Interviewer: This site on glutaredoxin mixes oily side chains with charged ones and exposed backbone, so an antibody has to cover the first without leaving the others buried and unpaired. Our binder is an antibody Fv, numbered sequentially along each chain.

The target is: MDMSIEEFIANEVKSNDVVLFMKGTPQFPQCGFSGQVVQILDHLGVGYKGLNVLESAELRNGIKTFSNWPTIPQLYVKGEFVGGCDIVREMFQAGELQQLLSEKGVAVAA

The starting design is: VH: QVQLVQSGAEVKKPGASVKVSCKAFGYTFTKHFIHWVRQAPGQGLEWVGWIYPKYGVTRYAQKFQGRVTMTRDTSISTAYMELSRLRSDDTAVYYCARRIGGNGDGLASWGQGTMVTVSS VL: DIQMTQSPSSVSASVGDRVTIACQASQYIEDVLNWYQQRPGKAPQLLIYAADTLHSGVPSRFSGSGSGTDFTLTINSLQPEDFATYYCQQAGESPYTFGGGTKLEIK

The predicted pose of the binder on its target:
Amino acid sequence: MDMSIEEFIANEVKSNDVVLFMKGTPQFPQCGFSGQVVQILDHLGVGYKGLNVLESAELRNGIKTFSNWPTIPQLYVKGEFVGGCDIVREMFQAGELQQLLSEKGVAVAA
Amino acid sequence: QVQLVQSGAEVKKPGASVKVSCKAFGYTFTKHFIHWVRQAPGQGLEWVGWIYPKYGVTRYAQKFQGRVTMTRDTSISTAYMELSRLRSDDTAVYYCARRIGGNGDGLASWGQGTMVTVSS
Amino acid sequence: DIQMTQSPSSVSASVGDRVTIACQASQYIEDVLNWYQQRPGKAPQLLIYAADTLHSGVPSRFSGSGSGTDFTLTINSLQPEDFATYYCQQAGESPYTFGGGTKLEIK
């Protein structure tokens, strides 16, 4: 029996501390919003798994239903949906993203 | 039924402050952005800023930075916009509006508007 | 700030006509462009988001197209209730600027 897209997404966000659903890859982001989140995570030195929704229409549609969030990118920390680009960017600028990561036990570079 | 209900019209003198409220119904208040948009009489729409109620994170248009404060009280599902040091060109209808998702999503639900008149 | 230029500023049309409204961003915004309708004395209402996706309950006679900097709202077979002012808005970066509006009037 093939794993459903919902089961796949649930497993990914539970088995990885930080997951970024994005357009493109961390090496080659395909939209500016995805690229900004990558830049923030790279700056912080956070380990994360980037999942490229452009490789699968099923994944792209599934993640929107899974989170009830209609846009990409989507950042998950310890299985919880944090937000898209604008939330992540504003939290980073205020030091609040770093605080959230620390509170959830995710290492960040000093 | 999603609904945003705003406080009533305000008349203020230059130099005063105004605080407009926006009470949310029919959805989980903390899970959606609240934007504030104003419209001067006979003019177009102008974005003021947003708040994300879960975290209290805000972003303001630069022209309002230092004069606007957006807050919320999650216990009563209410957002607030306070604009200080009012001047006559702040006369406008102020709308609150709900955005469901991240960038690229639209303002799906709007309050009825609050007229703020600043006159000497 | 990203400037949003709408054209035309006003248009007169008849019931049944096809109307096209243009919106141009001063810099690249991908597809993060929204369209709103505002009837006189009312709050704006969302028509289209992400350039081409109809908001729930919006009649199919409305459509959006474009990406990058050039965007179009099209209304096929105008109805009496479509006479209003239309605004585009970029949602790519703060401030989330609106276009100047296009007033659609009955001919």

How are the mutants judged?

Designer: Structures and outcomes alike are computed, not measured, with each effect taken from a comparison of predicted interfaces. Every mutant is set against the parent sequence, meaning the best design so far.

Interviewer: What happens with heavy-chain R99G?

Designer: R99, in CDR-H3, forms a salt bridge with target D86. The mutant comes out behind in the prediction and has no reliable placement on the target. Glycine cannot pair with the aspartate, and it may also loosen the loop.

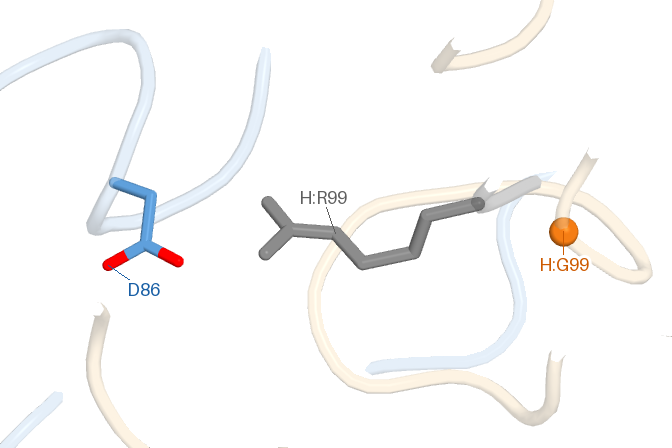
Heavy-chain R99G beside target D86, with the old side chain in gray, the new residue in orange and the target in blue. The close-ups each come from a single predicted structure, whose polar contacts are dashed; some don't hold up in repeat predictions, and the text doesn't count them.

Interviewer: And heavy-chain Y52R, in CDR-H2?

Designer: Y52 rests against target I87. Predicted binding is greatly reduced, and the pose is too uncertain to read new contacts from. A flexible, charged side chain is probably a poor substitute for a ring against isoleucine.

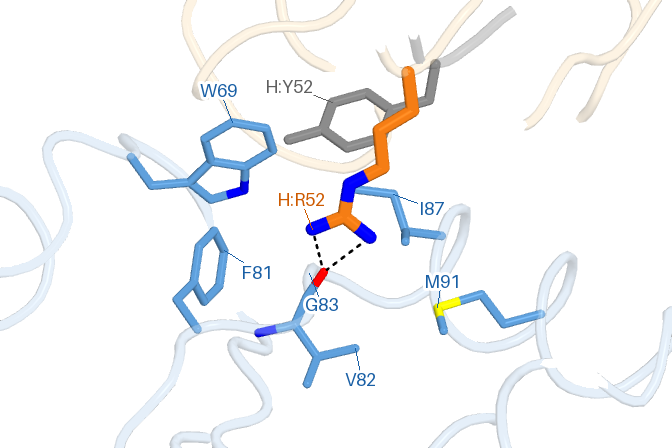
Heavy-chain Y52R among target W69, F81, V82, I87 and M91.

Interviewer: What about light-chain V32Y?

Designer: V32, in CDR-L1, touches target F33. Predicted binding is essentially unchanged, so valine stays. Tyrosine meets the same phenylalanine, while heavy-chain R59 loses a hydrogen bond to target Q93. The larger ring seems to offer no net advantage here.

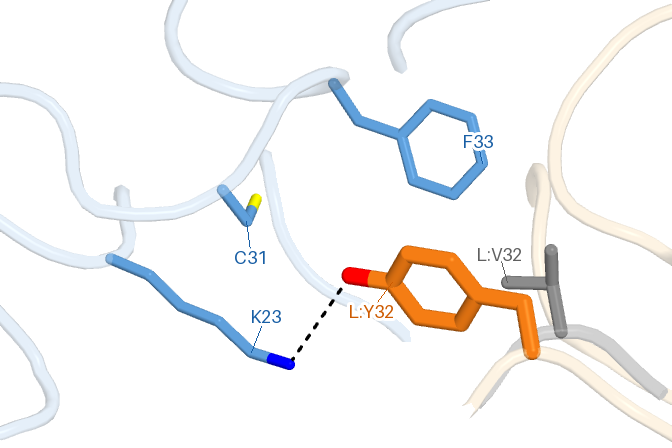
Light-chain V32Y with target K23, C31 and F33.

Interviewer: How does light-chain S94R fare?

Designer: S94, in CDR-L3, has no consistent contact with the target. This mutant comes out ahead in the prediction and becomes the parent sequence. Arginine reaches target E90 and forms a salt bridge, the likely source of the gain.

The heavy chain adjusts too. Its K31 and Y52 gain hydrogen bonds to the target backbone at S67 and V82 respectively, and its W50 meets target I87. Meanwhile heavy-chain Y55 leaves I87, and heavy-chain R59 and N103 lose hydrogen bonds to target Q93 and D86.

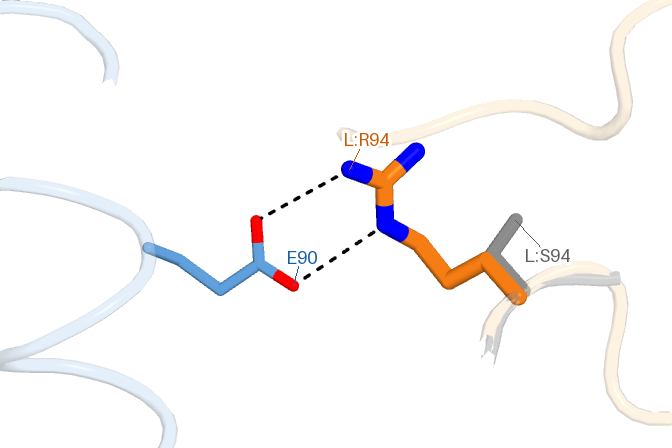
Light-chain S94R and target E90, with the earlier binder overlaid on the new pose.

Interviewer: What does heavy-chain N103G do?

Designer: N103, in CDR-H3, lies against target F33 and D86. The mutant falls far behind in the prediction, with no dependable pose. Removing the side chain presumably costs those contacts and makes an already glycine-rich loop more flexible.

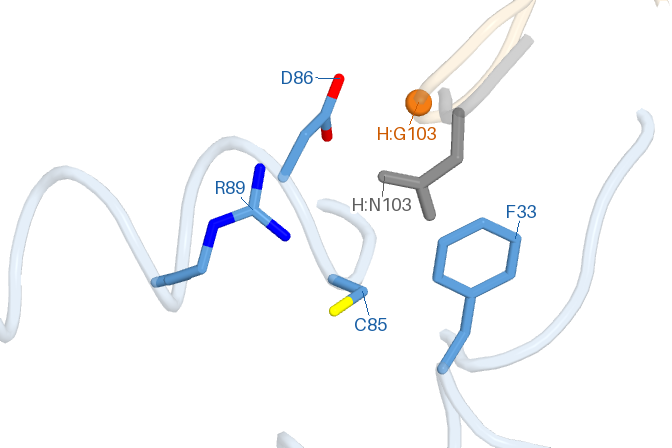
Heavy-chain N103G with target F33, C85, D86 and R89.

Interviewer: Suppose the mutation is light-chain R94N.

Designer: That replaces the arginine paired with target E90, and predicted binding is reduced. Asparagine only grazes target R89, and probably lacks both the reach and the charge for E90. The heavy-chain contacts that arrived with arginine disappear. Heavy-chain W50 now meets target D86, and heavy-chain Y55 meets target I87 and the V82 backbone, apparently without making up the loss.

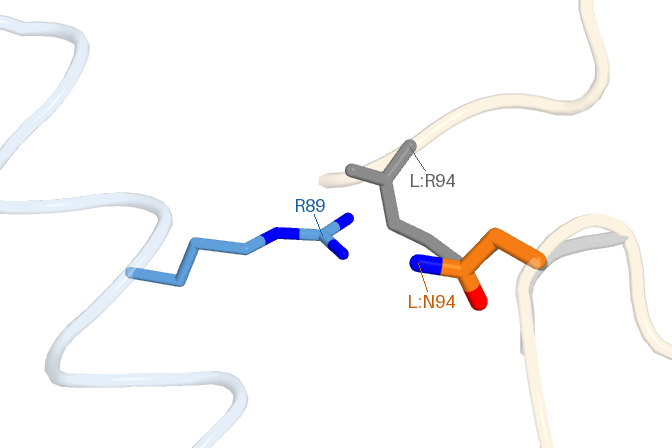
Light-chain R94N and target R89, with the earlier binder overlaid on the new pose.

Interviewer: And light-chain R94Y?

Designer: Again the starting point is the salt bridge to target E90. Tyrosine comes out behind in the prediction. It hydrogen-bonds to target D86, and heavy-chain Y55 returns to target I87, but the same heavy-chain contacts vanish and heavy-chain R59 sits near the like charge of target R89. Length without positive charge seems insufficient.

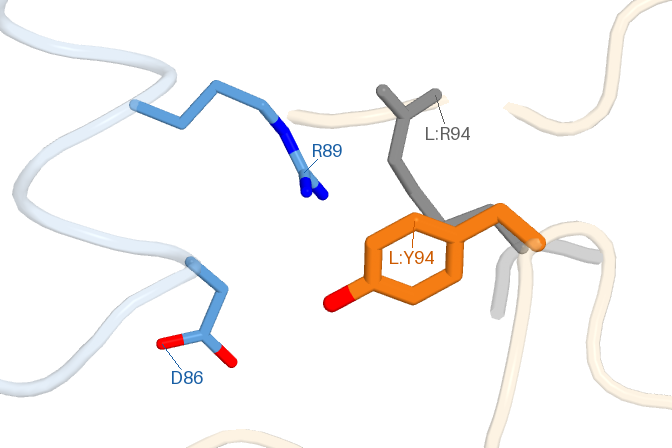
Light-chain R94Y with target D86 and R89, the earlier binder overlaid on the new pose.

Interviewer: What about heavy-chain D105T?

Designer: D105, in CDR-H3, only brushes the target loop at P70 and T71. Predicted binding is improved, and threonine joins the parent sequence. It brushes the same residues, so the contacts do not explain the gain. Shedding a negative charge near a site rich in acidic residues might help, but that is conjecture.

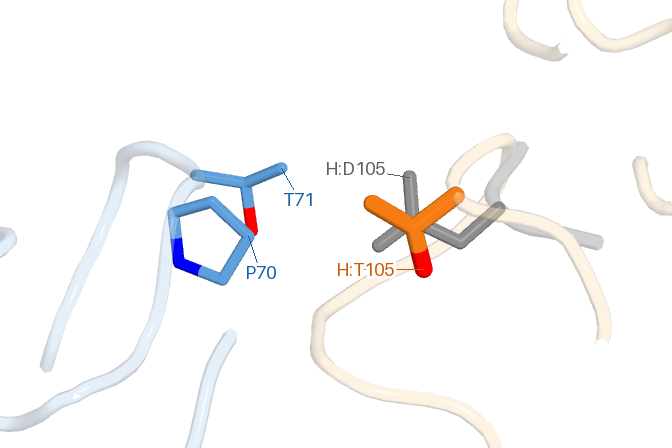
Heavy-chain D105T beside target P70 and T71.

Interviewer: On that background, what does light-chain R94S do?

Designer: It exchanges the partner of target E90 for the original serine, and predicted binding is sharply reduced. Serine finds no lasting contact, and the heavy-chain contacts that accompanied arginine go again. Heavy-chain N103 gains a hydrogen bond to the target D86 backbone, and light-chain V32 touches target F33. With serine, asparagine and tyrosine all trailing arginine, the charge pair looks like the important feature.

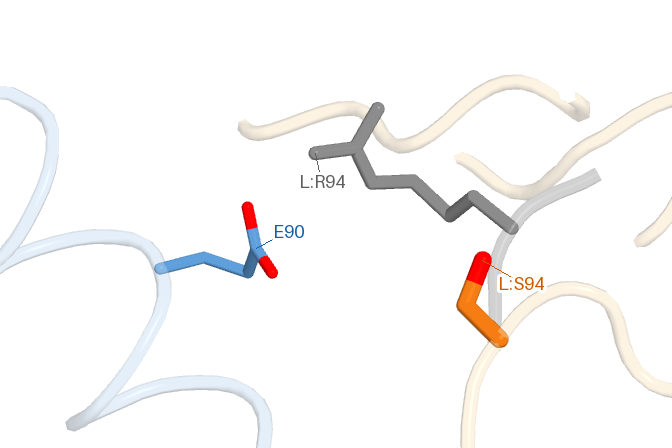
Light-chain R94S beside target E90.

Interviewer: How about heavy-chain Y55F?

Designer: In the current parent sequence, this CDR-H2 tyrosine nestles against target V82, M91 and L100. The two come out about level in the prediction, and tyrosine is retained. Phenylalanine keeps those contacts, though heavy-chain K54 no longer leans on target E80. The ring appears to matter more than the hydroxyl on this oily patch.

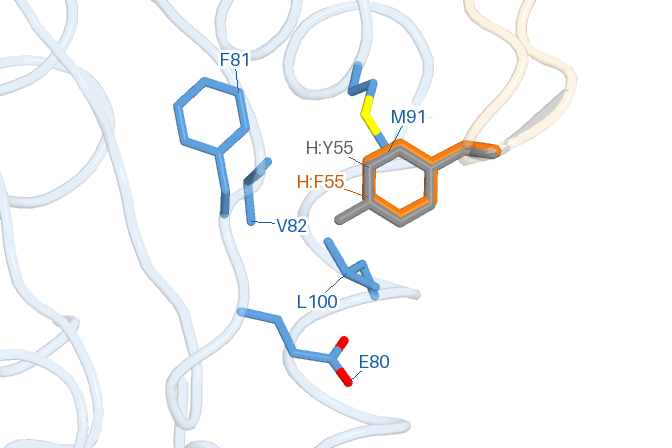
Heavy-chain Y55F with target E80, F81, V82, M91 and L100.

Interviewer: What happens with heavy-chain F33W?

Designer: The heavy chain's F33, in CDR-H1, contacts target W69, D86 and I87. Predicted binding is reduced. Tryptophan touches the same residues, so the contacts give no clear cause, but its extra bulk may be hard to accommodate.

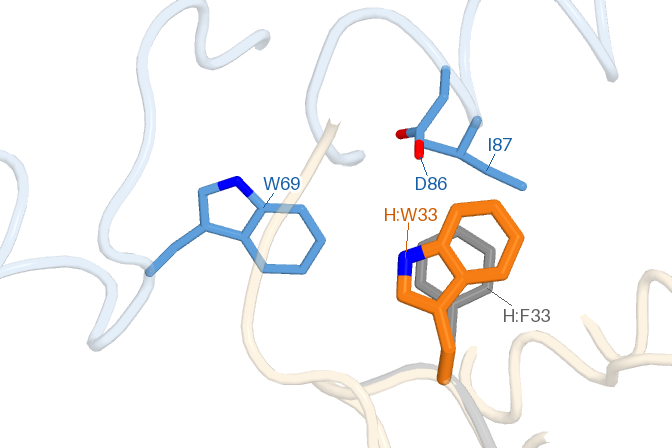
Heavy-chain F33W with target W69, D86 and I87.

Interviewer: And heavy-chain F33L?

Designer: This replaces the same ring against target W69, D86 and I87. Leucine comes out ahead in the prediction and is carried forward, although it keeps only the I87 contact.

Around it, heavy-chain H32 gains a hydrogen bond to the target N68 backbone as heavy-chain K31 loses its bond to target S67. Heavy-chain Y52 shifts its packing from target W69 to V82, heavy-chain Y55 reaches target E80, and heavy-chain V57 leaves target I87. A smaller side chain may let the neighboring loops settle better, which would also fit the tryptophan result.

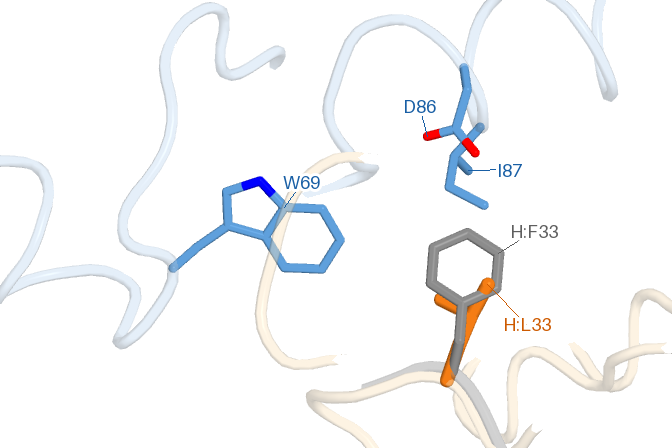
Heavy-chain F33L with target W69, D86 and I87.

Interviewer: How does heavy-chain Y52R fare in this parent sequence?

Designer: Y52 now lies against target V82 and I87 and hydrogen-bonds to the V82 backbone. The mutant lands far behind in the prediction. Arginine still touches I87 and bonds to the target backbone at F81 and V82, while heavy-chain T105 and light-chain V32 gain contact with target T71 and F33 respectively. However, heavy-chain Y55 loses target V82 and M91, and heavy-chain W50 loses target E90. The tyrosine ring probably supports the packing of its neighbors as well as its own.

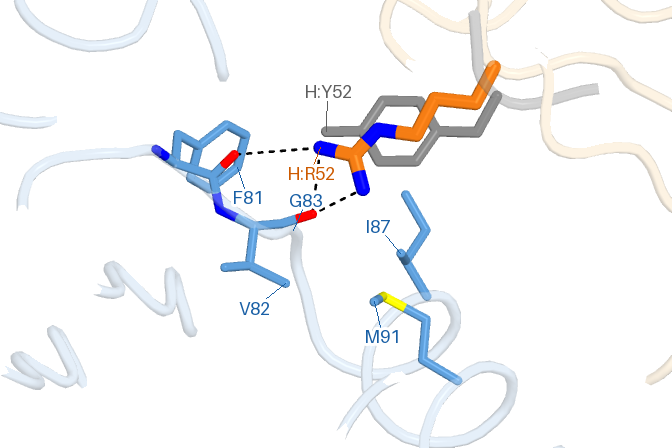
Heavy-chain Y52R with target F81, V82, G83, I87 and M91.

Interviewer: What about heavy-chain V57A?

Designer: V57, in CDR-H2, sits against E96 on a target helix. With alanine, predicted binding is reduced. It hardly reaches E96, and heavy-chain W50 loses contact with target I87. Valine's branches likely fill space that a lone methyl group leaves open.

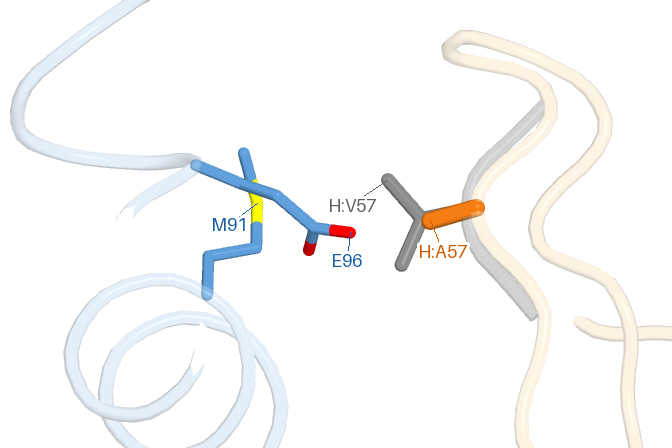
Heavy-chain V57A with target M91 and E96.

Interviewer: What does heavy-chain N103R do?

Designer: Here N103 rests on target D86. Arginine comes out behind in the prediction. It touches target F33 and D86 but brings its positive charge close to target R89, a plausible penalty. Heavy-chain K31 regains its bond to the target S67 backbone, while heavy-chain W50 and Y55 lose their packing with target I87 and E80.

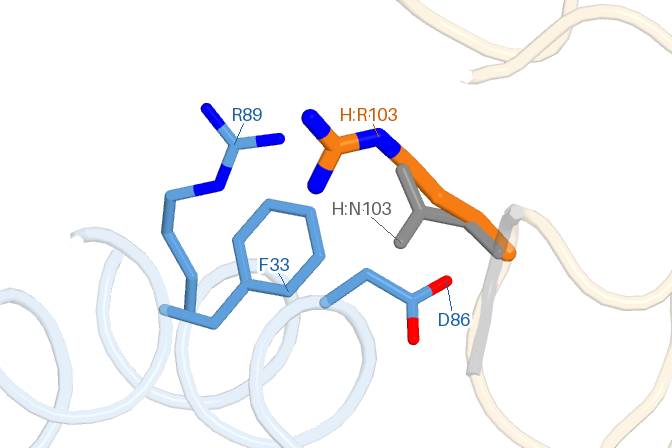
Heavy-chain N103R with target F33, D86 and R89.

Interviewer: And heavy-chain W50R?

Designer: W50, in CDR-H2, spans target I87 and E90. Predicted binding is reduced. Arginine forms a salt bridge with E90 but gives up the ring's packing. That glutamate already has heavy-chain R59 and light-chain R94 as partners, so another positive charge probably adds less than the broad ring provides.

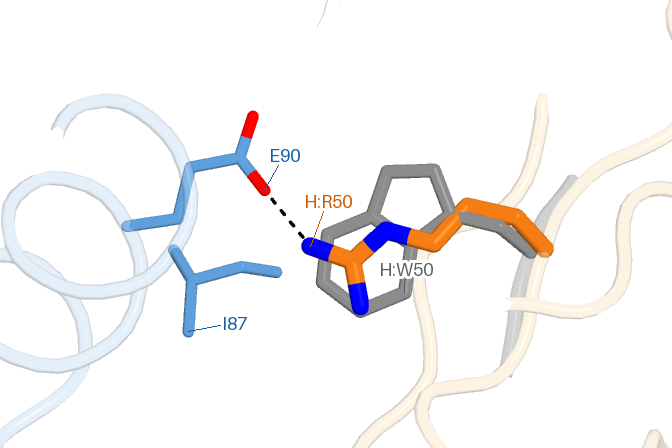
Heavy-chain W50R with target I87 and E90.

Interviewer: How about heavy-chain G101V?

Designer: G101, in CDR-H3, makes only glancing contact with target W69, P70 and T71. The prediction puts the mutant far behind, and its placement is uncertain. There may be no room for a side chain, or the loop may need a backbone shape that valine resists.

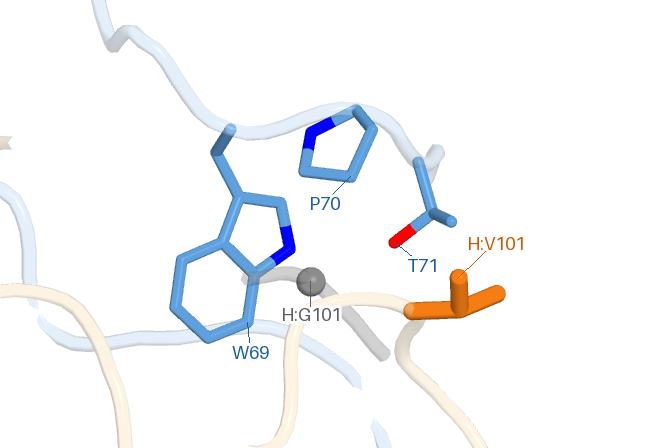
Heavy-chain G101V with target W69, P70 and T71.

Interviewer: What happens with heavy-chain N103D?

Designer: The amide lying against target D86 becomes an acid, and predicted binding is reduced. Aspartate touches target F33 and D86 and forms a salt bridge with target R89, but its charge sits close to that of D86. Heavy-chain K31 regains the target S67 backbone, while heavy-chain W50 loses target I87 and heavy-chain Y55 loses both its packing and its hydrogen bond with target E80. With opposite target charges side by side, either charge at this position seems to meet some repulsion.

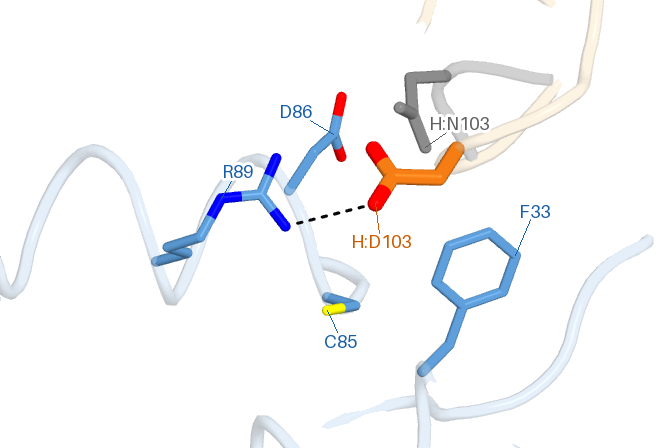
Heavy-chain N103D with target F33, C85, D86 and R89.

Interviewer: Which design is best overall?

Designer: The one combining light-chain S94R with heavy-chain D105T and F33L. It comes out far ahead of the start in the prediction, with a confidently modelled interface.

Its sequence is: VH: QVQLVQSGAEVKKPGASVKVSCKAFGYTFTKHLIHWVRQAPGQGLEWVGWIYPKYGVTRYAQKFQGRVTMTRDTSISTAYMELSRLRSDDTAVYYCARRIGGNGTGLASWGQGTMVTVSS VL: DIQMTQSPSSVSASVGDRVTIACQASQYIEDVLNWYQQRPGKAPQLLIYAADTLHSGVPSRFSGSGSGTDFTLTINSLQPEDFATYYCQQAGERPYTFGGGTKLEIK

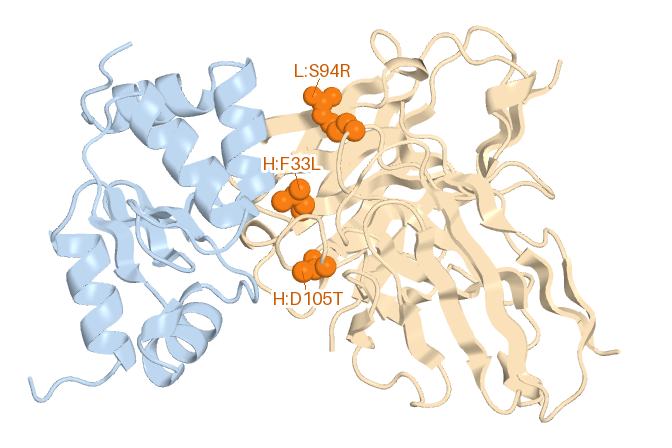
The whole final complex, with the target in pale blue, the binder in pale orange and side chains that differ from the start as orange spheres.

Interviewer: So what does this target want from a binder?

Designer: The predictions favor arginines placed to reach its acidic helix residues: heavy-chain R99 for target D86, and light-chain R94 for target E90. In the final model, heavy-chain R59 also pairs with target E90 and E96, and heavy-chain K54 with target E80, though no mutant tests those positions.

For the oily surface formed by target V82, I87, M91 and L100, they favor aromatic rings at heavy-chain 50, 52 and 55, with tyrosine or phenylalanine serving about equally at 55. Nearby, leucine is preferred to larger rings at heavy-chain 33, and valine to alanine at heavy-chain 57. In CDR-H3, they favor glycine at 101, neutral asparagine at 103 and threonine over aspartate at 105.

They argue against trading the rings at heavy-chain 50 or 52 for arginine, adding bulk at heavy-chain 33 or 101, charging or removing the side chain at heavy-chain 103, and giving up the arginine at heavy-chain 99 or light-chain 94. A new salt bridge appears to help here when it neither replaces useful packing nor brings like charges together.